# Antibody mutations against an LSD1 subclass zinc finger protein from Microbacteriaceae

Target sequence: MTLFDGNALAGDLADVLGPDATSARLRCAGCGSLGVLGRARTYRTAMGSVARCVDCDSVLVTVVTDGARRWVAMPGVRAALL

Starting Fv, with heavy (HC) and light (LC) chains each numbered sequentially: VH: QVQLVQSGAEVKKPGSSVKVSCKASGGTFRNYLISWVRQAPGQGLEWMGWINLKNGNTNYAQKFQGRVIITADESSNTAYMELNSLKSEDTAVYYCAKLSYFRSPSDIGGSGFSLEIWGQGTMVTVSS VL: DIVLTQTPLSLPVSLGDQASISCRSSQSLVDDFGISSLHWYLQKPGQSPKLLIYKASNRASGVPDRFSGSGSGTDFTLKISRVEAEDLGVYFCSQSDYSNIFTFGAGTKLELK

The two are predicted to dock like this:
Amino acid sequence: MTLFDGNALAGDLADVLGPDATSARLRCAGCGSLGVLGRARTYRTAMGSVARCVDCDSVLVTVVTDGARRWVAMPGVRAALL
Amino acid sequence: QVQLVQSGAEVKKPGSSVKVSCKASGGTFRNYLISWVRQAPGQGLEWMGWINLKNGNTNYAQKFQGRVIITADESSNTAYMELNSLKSEDTAVYYCAKLSYFRSPSDIGGSGFSLEIWGQGTMVTVSS
Amino acid sequence: DIVLTQTPLSLPVSLGDQASISCRSSQSLVDDFGISSLHWYLQKPGQSPKLLIYKASNRASGVPDRFSGSGSGTDFTLKISRVEAEDLGVYFCSQSDYSNIFTFGAGTKLELK
Repeated sequence: MTLFDGNALAGDLADVLGPDATSARLRCAGCGSLGVLGRARTYRTAMGSVARCVDCDSVLVTVVTDGARRWVAMPGVRAALL
Repeated sequence: QVQLVQSGAEVKKPGSSVKVSCKASGGTFRNYLISWVRQAPGQGLEWMGWINLKNGNTNYAQKFQGRVIITADESSNTAYMELNSLKSEDTAVYYCAKLSYFRSPSDIGGSGFSLEIWGQGTMVTVSS
Repeated sequence: DIVLTQTPLSLPVSLGDQASISCRSSQSLVDDFGISSLHWYLQKPGQSPKLLIYKASNRASGVPDRFSGSGSGTDFTLKISRVEAEDLGVYFCSQSDYSNIFTFGAGTKLELK
């Protein structure tokens, strides 16, 4: 398990949030903070990557792969400002 | 470790308001949320709302929307819970609590937090 | 709205007994990683609740091995392999969502016969 900032998700999220995905500002559902994805606490494991809110540590974005497919979810994002 | 210390017990009349304080001290903050949970005598636990100490954002349980006001003083790391229009059924111990924070690889993907650190509780009695 | 239903509401035991407490959720609690964020607390008389088990099966720091949690999705169980006097009190299950909204079961009182 390795800790990164949210810039580690740039490639994974380009199709969802566009080429400047890590500059997106995300409203955390868990605590209401508005923060830049590139600064989120981001963890990579063999199973996938998780970006967490810097203010409450709640899950913002998950990226999970099952071989040929990539599953992107933003379960802790209430809104994104691009 | 972070500790949560609450203000002392209060006795109130119906129709009045109460404001309970919760001061966070010690340790390093990774999570700025303080939740408020109450427990009527002999009853279960009931979540009331949270506040983000860093920016003042709040979220209230539907049941308390319109009667509860949660505020914070970031400079003193203190949260306040004010409950208005008190009724006898508001007689309860009021707790503040902090969410757990990510510690290990087994926690990496989990969504919901537990309430790991609890204040000592503040008894509020509402009686005529 | 998620409802957590605990059974039994009262569990009389003798010291040394095995005890088993159930918590059922009205909706599945499984997240994207297959983890169910169902937590267990013990509240002893006159004390604040204390976390026992987080995410269905993980013991909190300092919690003895005689406590174990199991289950996933909607059905969860807390077991105590040999009840000791310090285990008496009220047990609550709890869940939270991505907005950090918490719900609690009604509690199970573990008491001496």

All structures and binding outcomes here were predicted by computation, and none was measured.

## Step 1: HC Y32N and HC N52R

HC Y32, in CDR-H1, packed on target D55 and paired backbones with it. HC N52, in CDR-H2, hydrogen-bonded to target S33 and the C31 backbone. On this prediction, the mutations would make binding weaker. The variant could not be placed reliably, but arginine may have been too long for the asparagine's close fit.

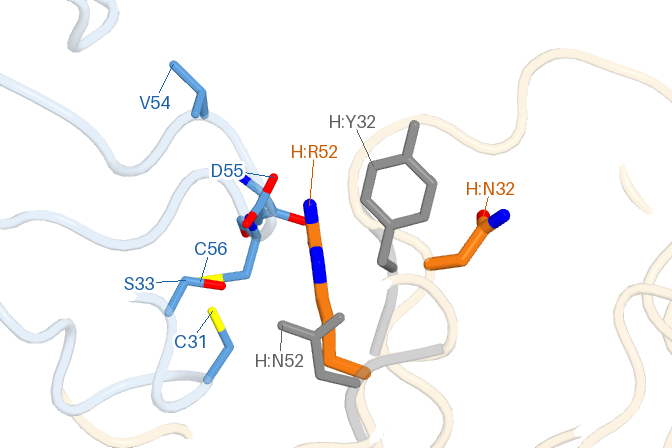
HC N52R and Y32N laid onto the earlier pose near target C31, S33 and D55, with old side chains gray, new ones orange and target residues blue. Here and below, any dashes link polar atoms that lie close in one sampled model; the text goes by what most predictions agree on, which may be fewer bonds.

## Step 2: HC D107N and HC I108S

Both CDR-H3 residues hydrogen-bonded to target R52 through their backbones, and HC I108 also packed on target Y43 and T45. For binding to the target, the pair was predicted to be detrimental. No dependable pose emerged. Serine probably offered too little nonpolar surface to replace isoleucine.

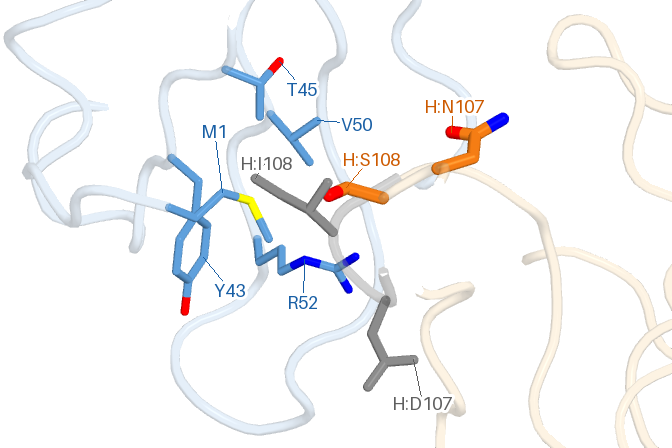
HC I108S and D107N near target Y43, T45 and R52.

## Step 3: HC N52W and LC F33L

HC N52 bonded to target C31 and S33, while LC F33, in CDR-L1, lay against target V50, T62 and V64. Computationally, this variant bound less favorably than the working design. Its pose was uncertain. Tryptophan may have crowded a small polar site, or leucine may have covered less of the target's strands.

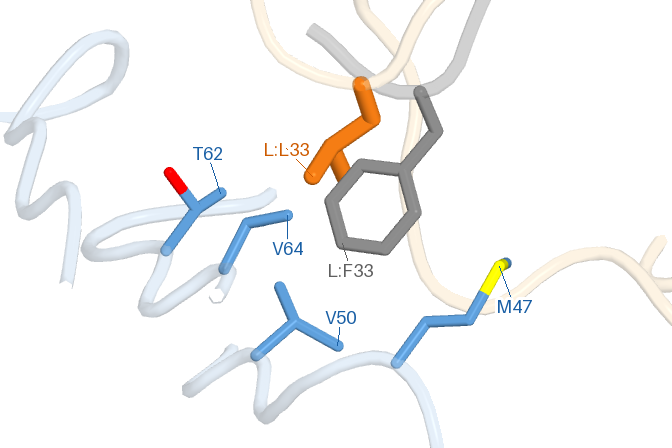
LC F33L beside target M47, V50, T62 and V64.

## Step 4: HC N31S and HC F102S

HC N31, in CDR-H1, packed on target C56 and bonded to its backbone. HC F102, in CDR-H3, packed on target M1 and Y43, with a backbone bond to D57. The mutations were predicted to strengthen binding, and both entered the working design.

HC S31 preserved the asparagine's contacts, whereas HC S102 made no lasting ones. HC P105 picked up target Y43 and R52, HC I108 released target T45 and R52, and LC K55 no longer lay near the like-charged target R52. Removing the ring may have let CDR-H3 resettle, though neither mutation was tested alone.

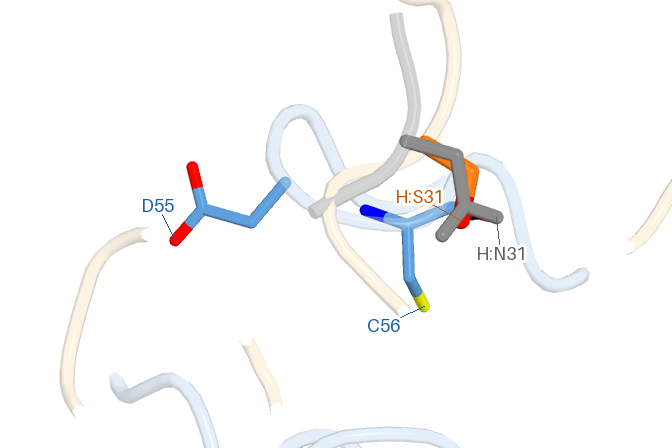
HC N31S beside target D55 and C56.

## Step 5: HC R103D and LC D32N

Neither HC R103, in CDR-H3, nor LC D32, in CDR-L1, touched the target consistently. For binding, these charge changes were predicted to be highly detrimental. The complex was too uncertain to interpret, and the earlier contacts did not explain the loss.

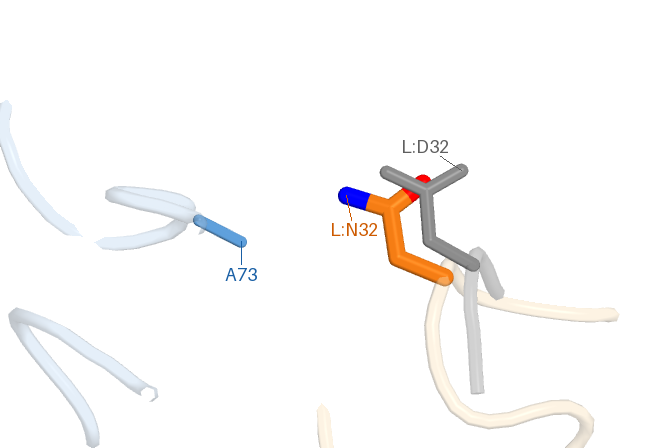
LC D32N laid onto the earlier pose near target A73.

## Step 6: HC P105F and LC Y98K

HC P105 packed on target Y43 and bonded through its backbone to target R52. LC Y98, in CDR-L3, paired backbones with target G30 and rested on P75. Computationally, the variant bound less well than the working design. No trustworthy pose resulted. Losing proline may have loosened CDR-H3, and lysine brought charge to a largely nonpolar contact.

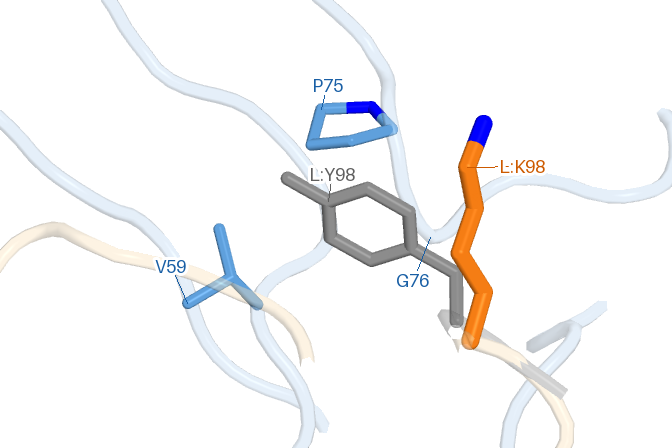
LC Y98K near target V59, P75 and G76.

## Step 7: HC R30K and LC S99N

HC R30, in CDR-H1, formed a salt bridge with target D57 and a backbone bond to R41. LC S99 only grazed target A29 and G30. On this prediction, the pair would make binding much weaker. With the pose unresolved, the cause was unclear, although lysine may not have matched arginine's reach and bonding geometry.

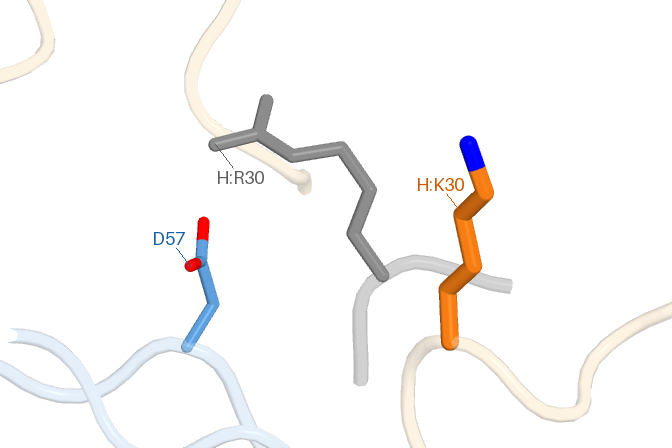
HC R30K beside target D57.

## Step 8: HC N55Q and HC S106V

HC N55, in CDR-H2, hydrogen-bonded to target S33, and HC S106, in CDR-H3, touched target M1. The modelled effect on binding was detrimental. The variant had no reliable placement. Glutamine's extra carbon could have misaligned the amide, or valine's branching could have strained the loop.

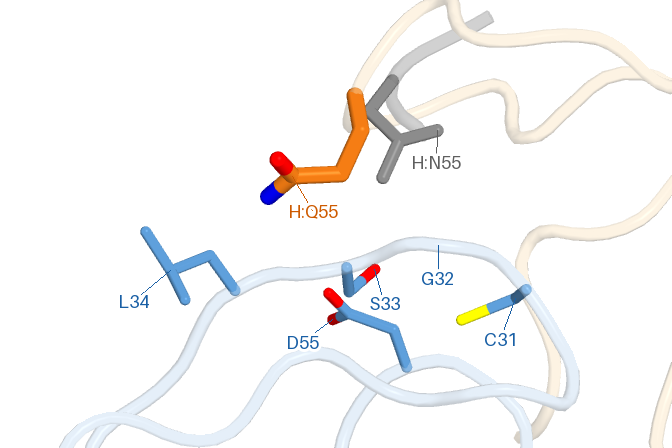
HC N55Q near target C31, G32, S33 and D55.

## Step 9: HC S31N and HC P105E

HC S31 bonded to the target C56 backbone, and HC P105 contacted target Y43 and R52. Computationally, this variant bound far less favorably than the working design, and its pose was doubtful. The first mutation merely restored the starting residue, so suspicion fell more on glutamate, which removed proline's rigidity and put charge beside an aromatic ring.

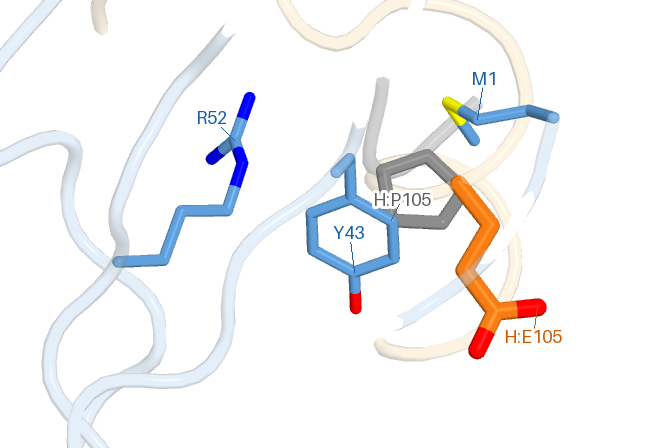
HC P105E near target M1, Y43 and R52.

## Step 10: HC Y32L and LC Y98M

Both tyrosines paired backbones with the target, HC Y32 at D55 and LC Y98 at G30. They also packed on target D55 and P75, respectively. On this prediction, the mutations would weaken binding greatly. No clear pose was found. Backbone bonds need no particular side chain, but these replacements may have supported the loops' shapes poorly.

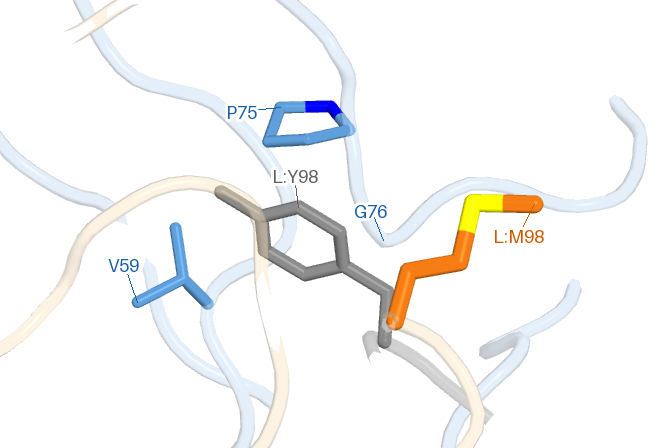
LC Y98M laid onto the earlier pose near target V59, P75 and G76.

## Step 11: HC N57L and HC D107E

HC N57, in CDR-H2, packed on target G32 and bonded to the C31 and G32 backbones. HC D107 made a backbone bond to target R52. For binding to the target, the pair was predicted to be detrimental.

HC E107 kept its bond, while HC L57 retained only the packing. The salt bridge from HC R30 to target D57 also disappeared. Leucine perhaps added too little to repay the lost hydrogen bonds.

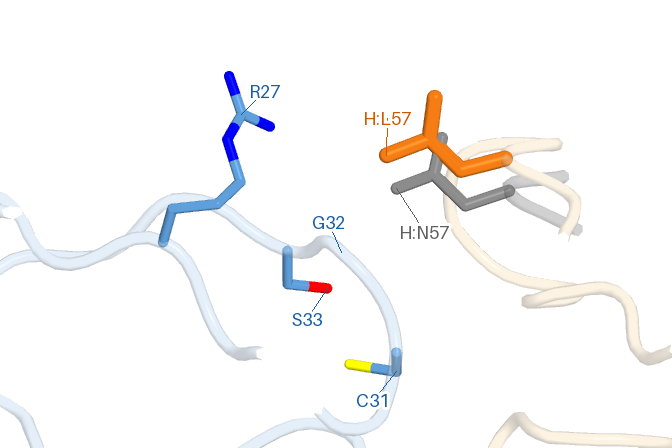
HC N57L near target C31, G32 and S33.

## Step 12: HC I108P and LC S99N

HC I108 now packed on target M47, G48, T62 and V64, while LC S99 brushed target A29 and G30. Computationally, the variant compared unfavorably with the working design. HC P108 exchanged that packing for a backbone bond to target T62, and LC N99 remained peripheral. As with serine earlier, the loss of isoleucine's nonpolar bulk was a likely cost.

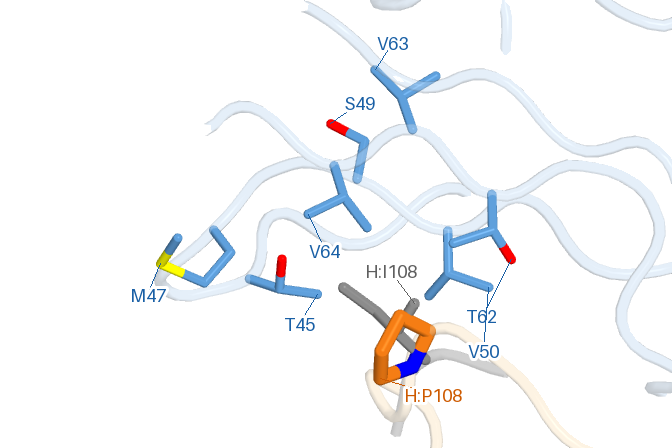
HC I108P near target M47, V50, T62 and V64.

## Step 13: HC N52R and HC Y101R

HC N52 bonded to target C31 and S33, and HC Y101, in CDR-H3, packed on target D57. On this prediction, the two arginines would make binding much weaker. The pose could not be trusted. Nearby target aspartates evidently did not guarantee a gain from positive charge, perhaps because the long side chains did not fit.

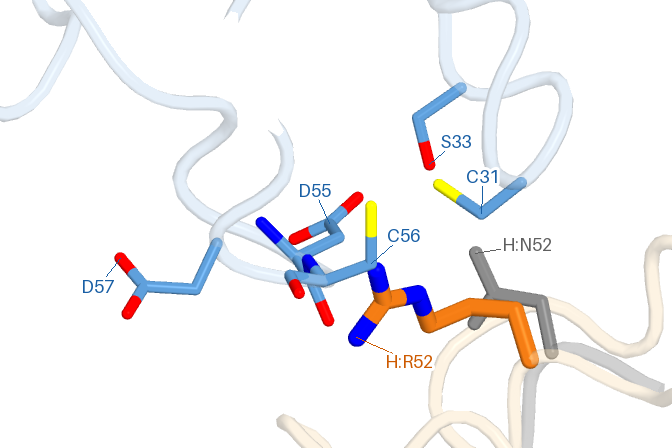
HC N52R laid onto the earlier pose near target C31, S33, D55 and D57.

## Step 14: HC N57F and HC F113N

HC N57 bonded to the target C31 and G32 backbones, and HC F113, in CDR-H3, packed on target S58. For binding, the pair was predicted to be highly beneficial, and both mutations were carried forward.

HC N113 hydrogen-bonded to the side chain and backbone of target D57. HC S102 also bonded to that aspartate, while HC R30 lost its salt bridge there. An amide probably suited this polar loop better than a ring. HC F57 kept only the packing on target G32, as leucine had, but a flat ring may cover a glycine better. The mutations' separate contributions were unknown.

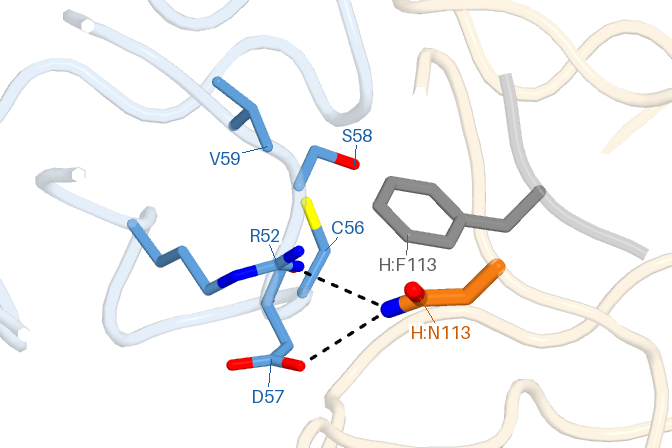
HC F113N near target R52, D57 and S58.

## Step 15: LC D32N and LC Y98V

LC D32 skimmed target M47, T62 and V64. LC Y98 paired backbones with target G30 and packed on V59, P75 and G76. Computationally, the variant bound more favorably than the working design and replaced it.

LC N32 hydrogen-bonded to target T62. LC V98 kept the G30, P75 and G76 contacts and gained a backbone bond to target S58, which LC N100 released. A neutral amide may have suited the uncharged patch, and compact valine may have fitted better than lysine or methionine. LC D32N had fared badly in step 5, so its partner mutation or the background probably mattered.

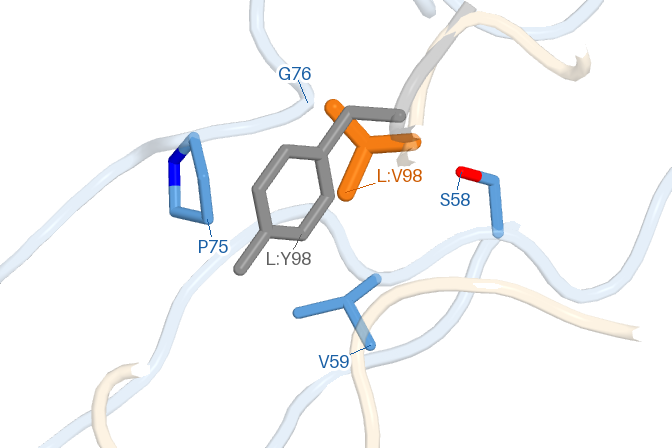
LC Y98V near target S58, V59, P75 and G76.

## Step 16: HC K54H and HC S111E

HC K54, in CDR-H2, formed a salt bridge with target D55, while HC S111, in CDR-H3, lightly touched target S58 and V59. On this prediction, the mutations would make binding weaker.

HC H54 hydrogen-bonded to target D55, and HC E111 packed on target P75. The bonds from HC N52 to target S33 and from LC N32 to target T62 were lost. Mostly neutral histidine was probably a poorer partner for aspartate.

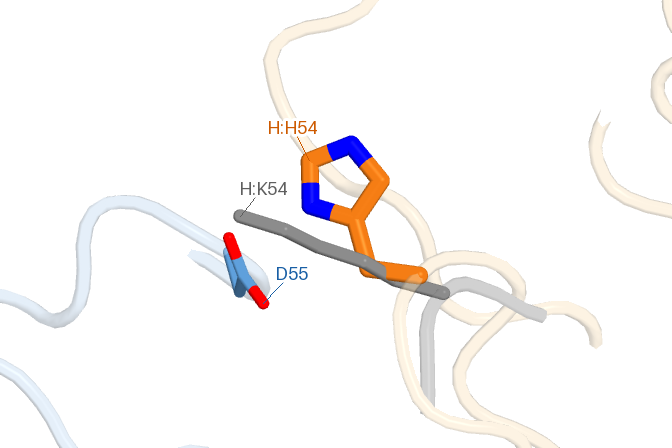
HC K54H beside target D55.

## Step 17: HC Y32V and HC R103D

HC Y32 packed on target D55 and paired backbones with it, while HC R103 just reached target M1. For binding, the pair was predicted to be about neutral, and the working design was retained.

HC V32 preserved both interactions, so the ring appeared dispensable here, despite the earlier results with asparagine and leucine. HC D103 formed a salt bridge with target R41, but HC R30 now lay near that arginine too, and repulsion may have offset the gain.

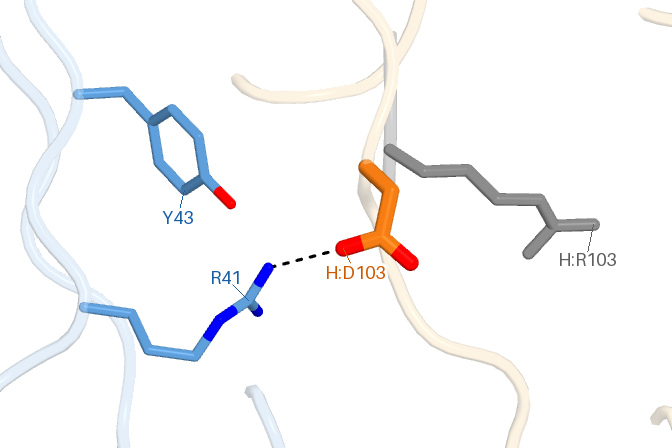
HC R103D near target R41 and Y43.

## Step 18: HC L33F and HC N52Y

HC L33, in CDR-H1, packed on target C31 and C56, and HC N52 bonded to target C31 and S33. Computationally, this variant bound far less favorably than the working design.

HC F33 additionally reached target G30, and HC Y52 traded the asparagine's bonds for one to the target D55 backbone. HC Y32 lost target D55, and HC N113 lost its bond to the target D57 backbone. The rings probably crowded the cysteines and displaced neighboring contacts.

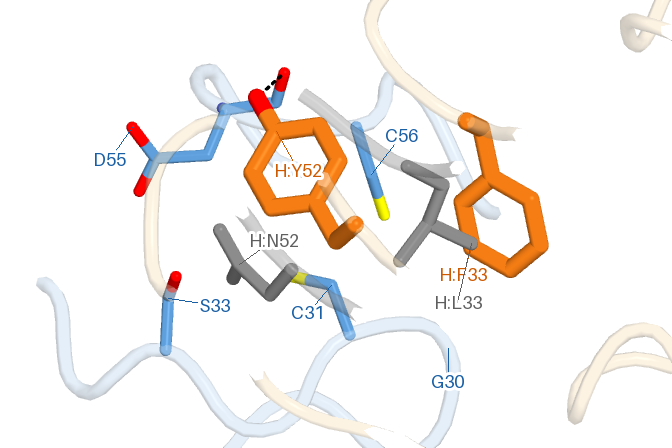
HC N52Y and L33F near target C31, S33, D55 and C56.

## The resulting design and the target's preferences

The best design came from step 15 and carried HC N31S, N57F, F102S and F113N with LC D32N and Y98V. Its modelled interface was confident, and it was predicted to bind far better than the starting Fv.

Final sequence: VH: QVQLVQSGAEVKKPGSSVKVSCKASGGTFRSYLISWVRQAPGQGLEWMGWINLKNGFTNYAQKFQGRVIITADESSNTAYMELNSLKSEDTAVYYCAKLSYSRSPSDIGGSGNSLEIWGQGTMVTVSS VL: DIVLTQTPLSLPVSLGDQASISCRSSQSLVDNFGISSLHWYLQKPGQSPKLLIYKASNRASGVPDRFSGSGSGTDFTLKISRVEAEDLGVYFCSQSDVSNIFTFGAGTKLELK

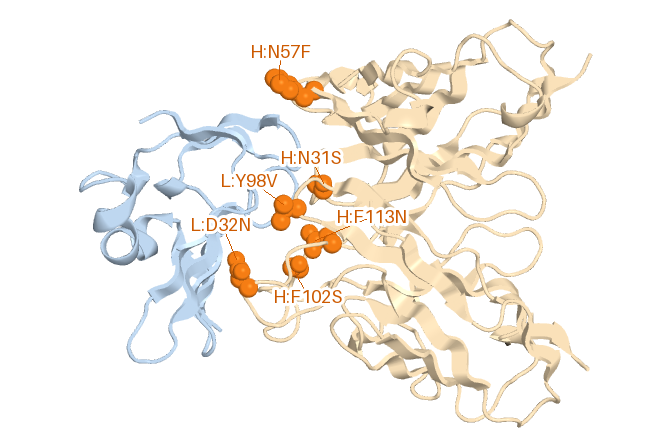
The final complex, with the target pale blue, the binder pale orange and mutated side chains as orange spheres.

Around target G30 to S33 and C56, the predictions favored HC L33, W50 and F57 for packing and a small amide at HC 52 for hydrogen bonding. Target D55 was best served by a positive charge at HC 54 and backbone pairing at HC 32, and target D57 by small polar residues at HC 102 and 113. The target's strands favored nonpolar bulk at HC 108 and LC 33, with a neutral amide at LC 32 beside target T62. Valine at LC 98 suited target P75 and G76, while CDR-H3 backbone groups held target R52.

The predictions disfavored enlarging HC N52, replacing HC P105, shrinking HC I108, removing the HC K54 charge, and placing long side chains at LC 98. Because all mutations came in pairs, each single-position preference remained an inference.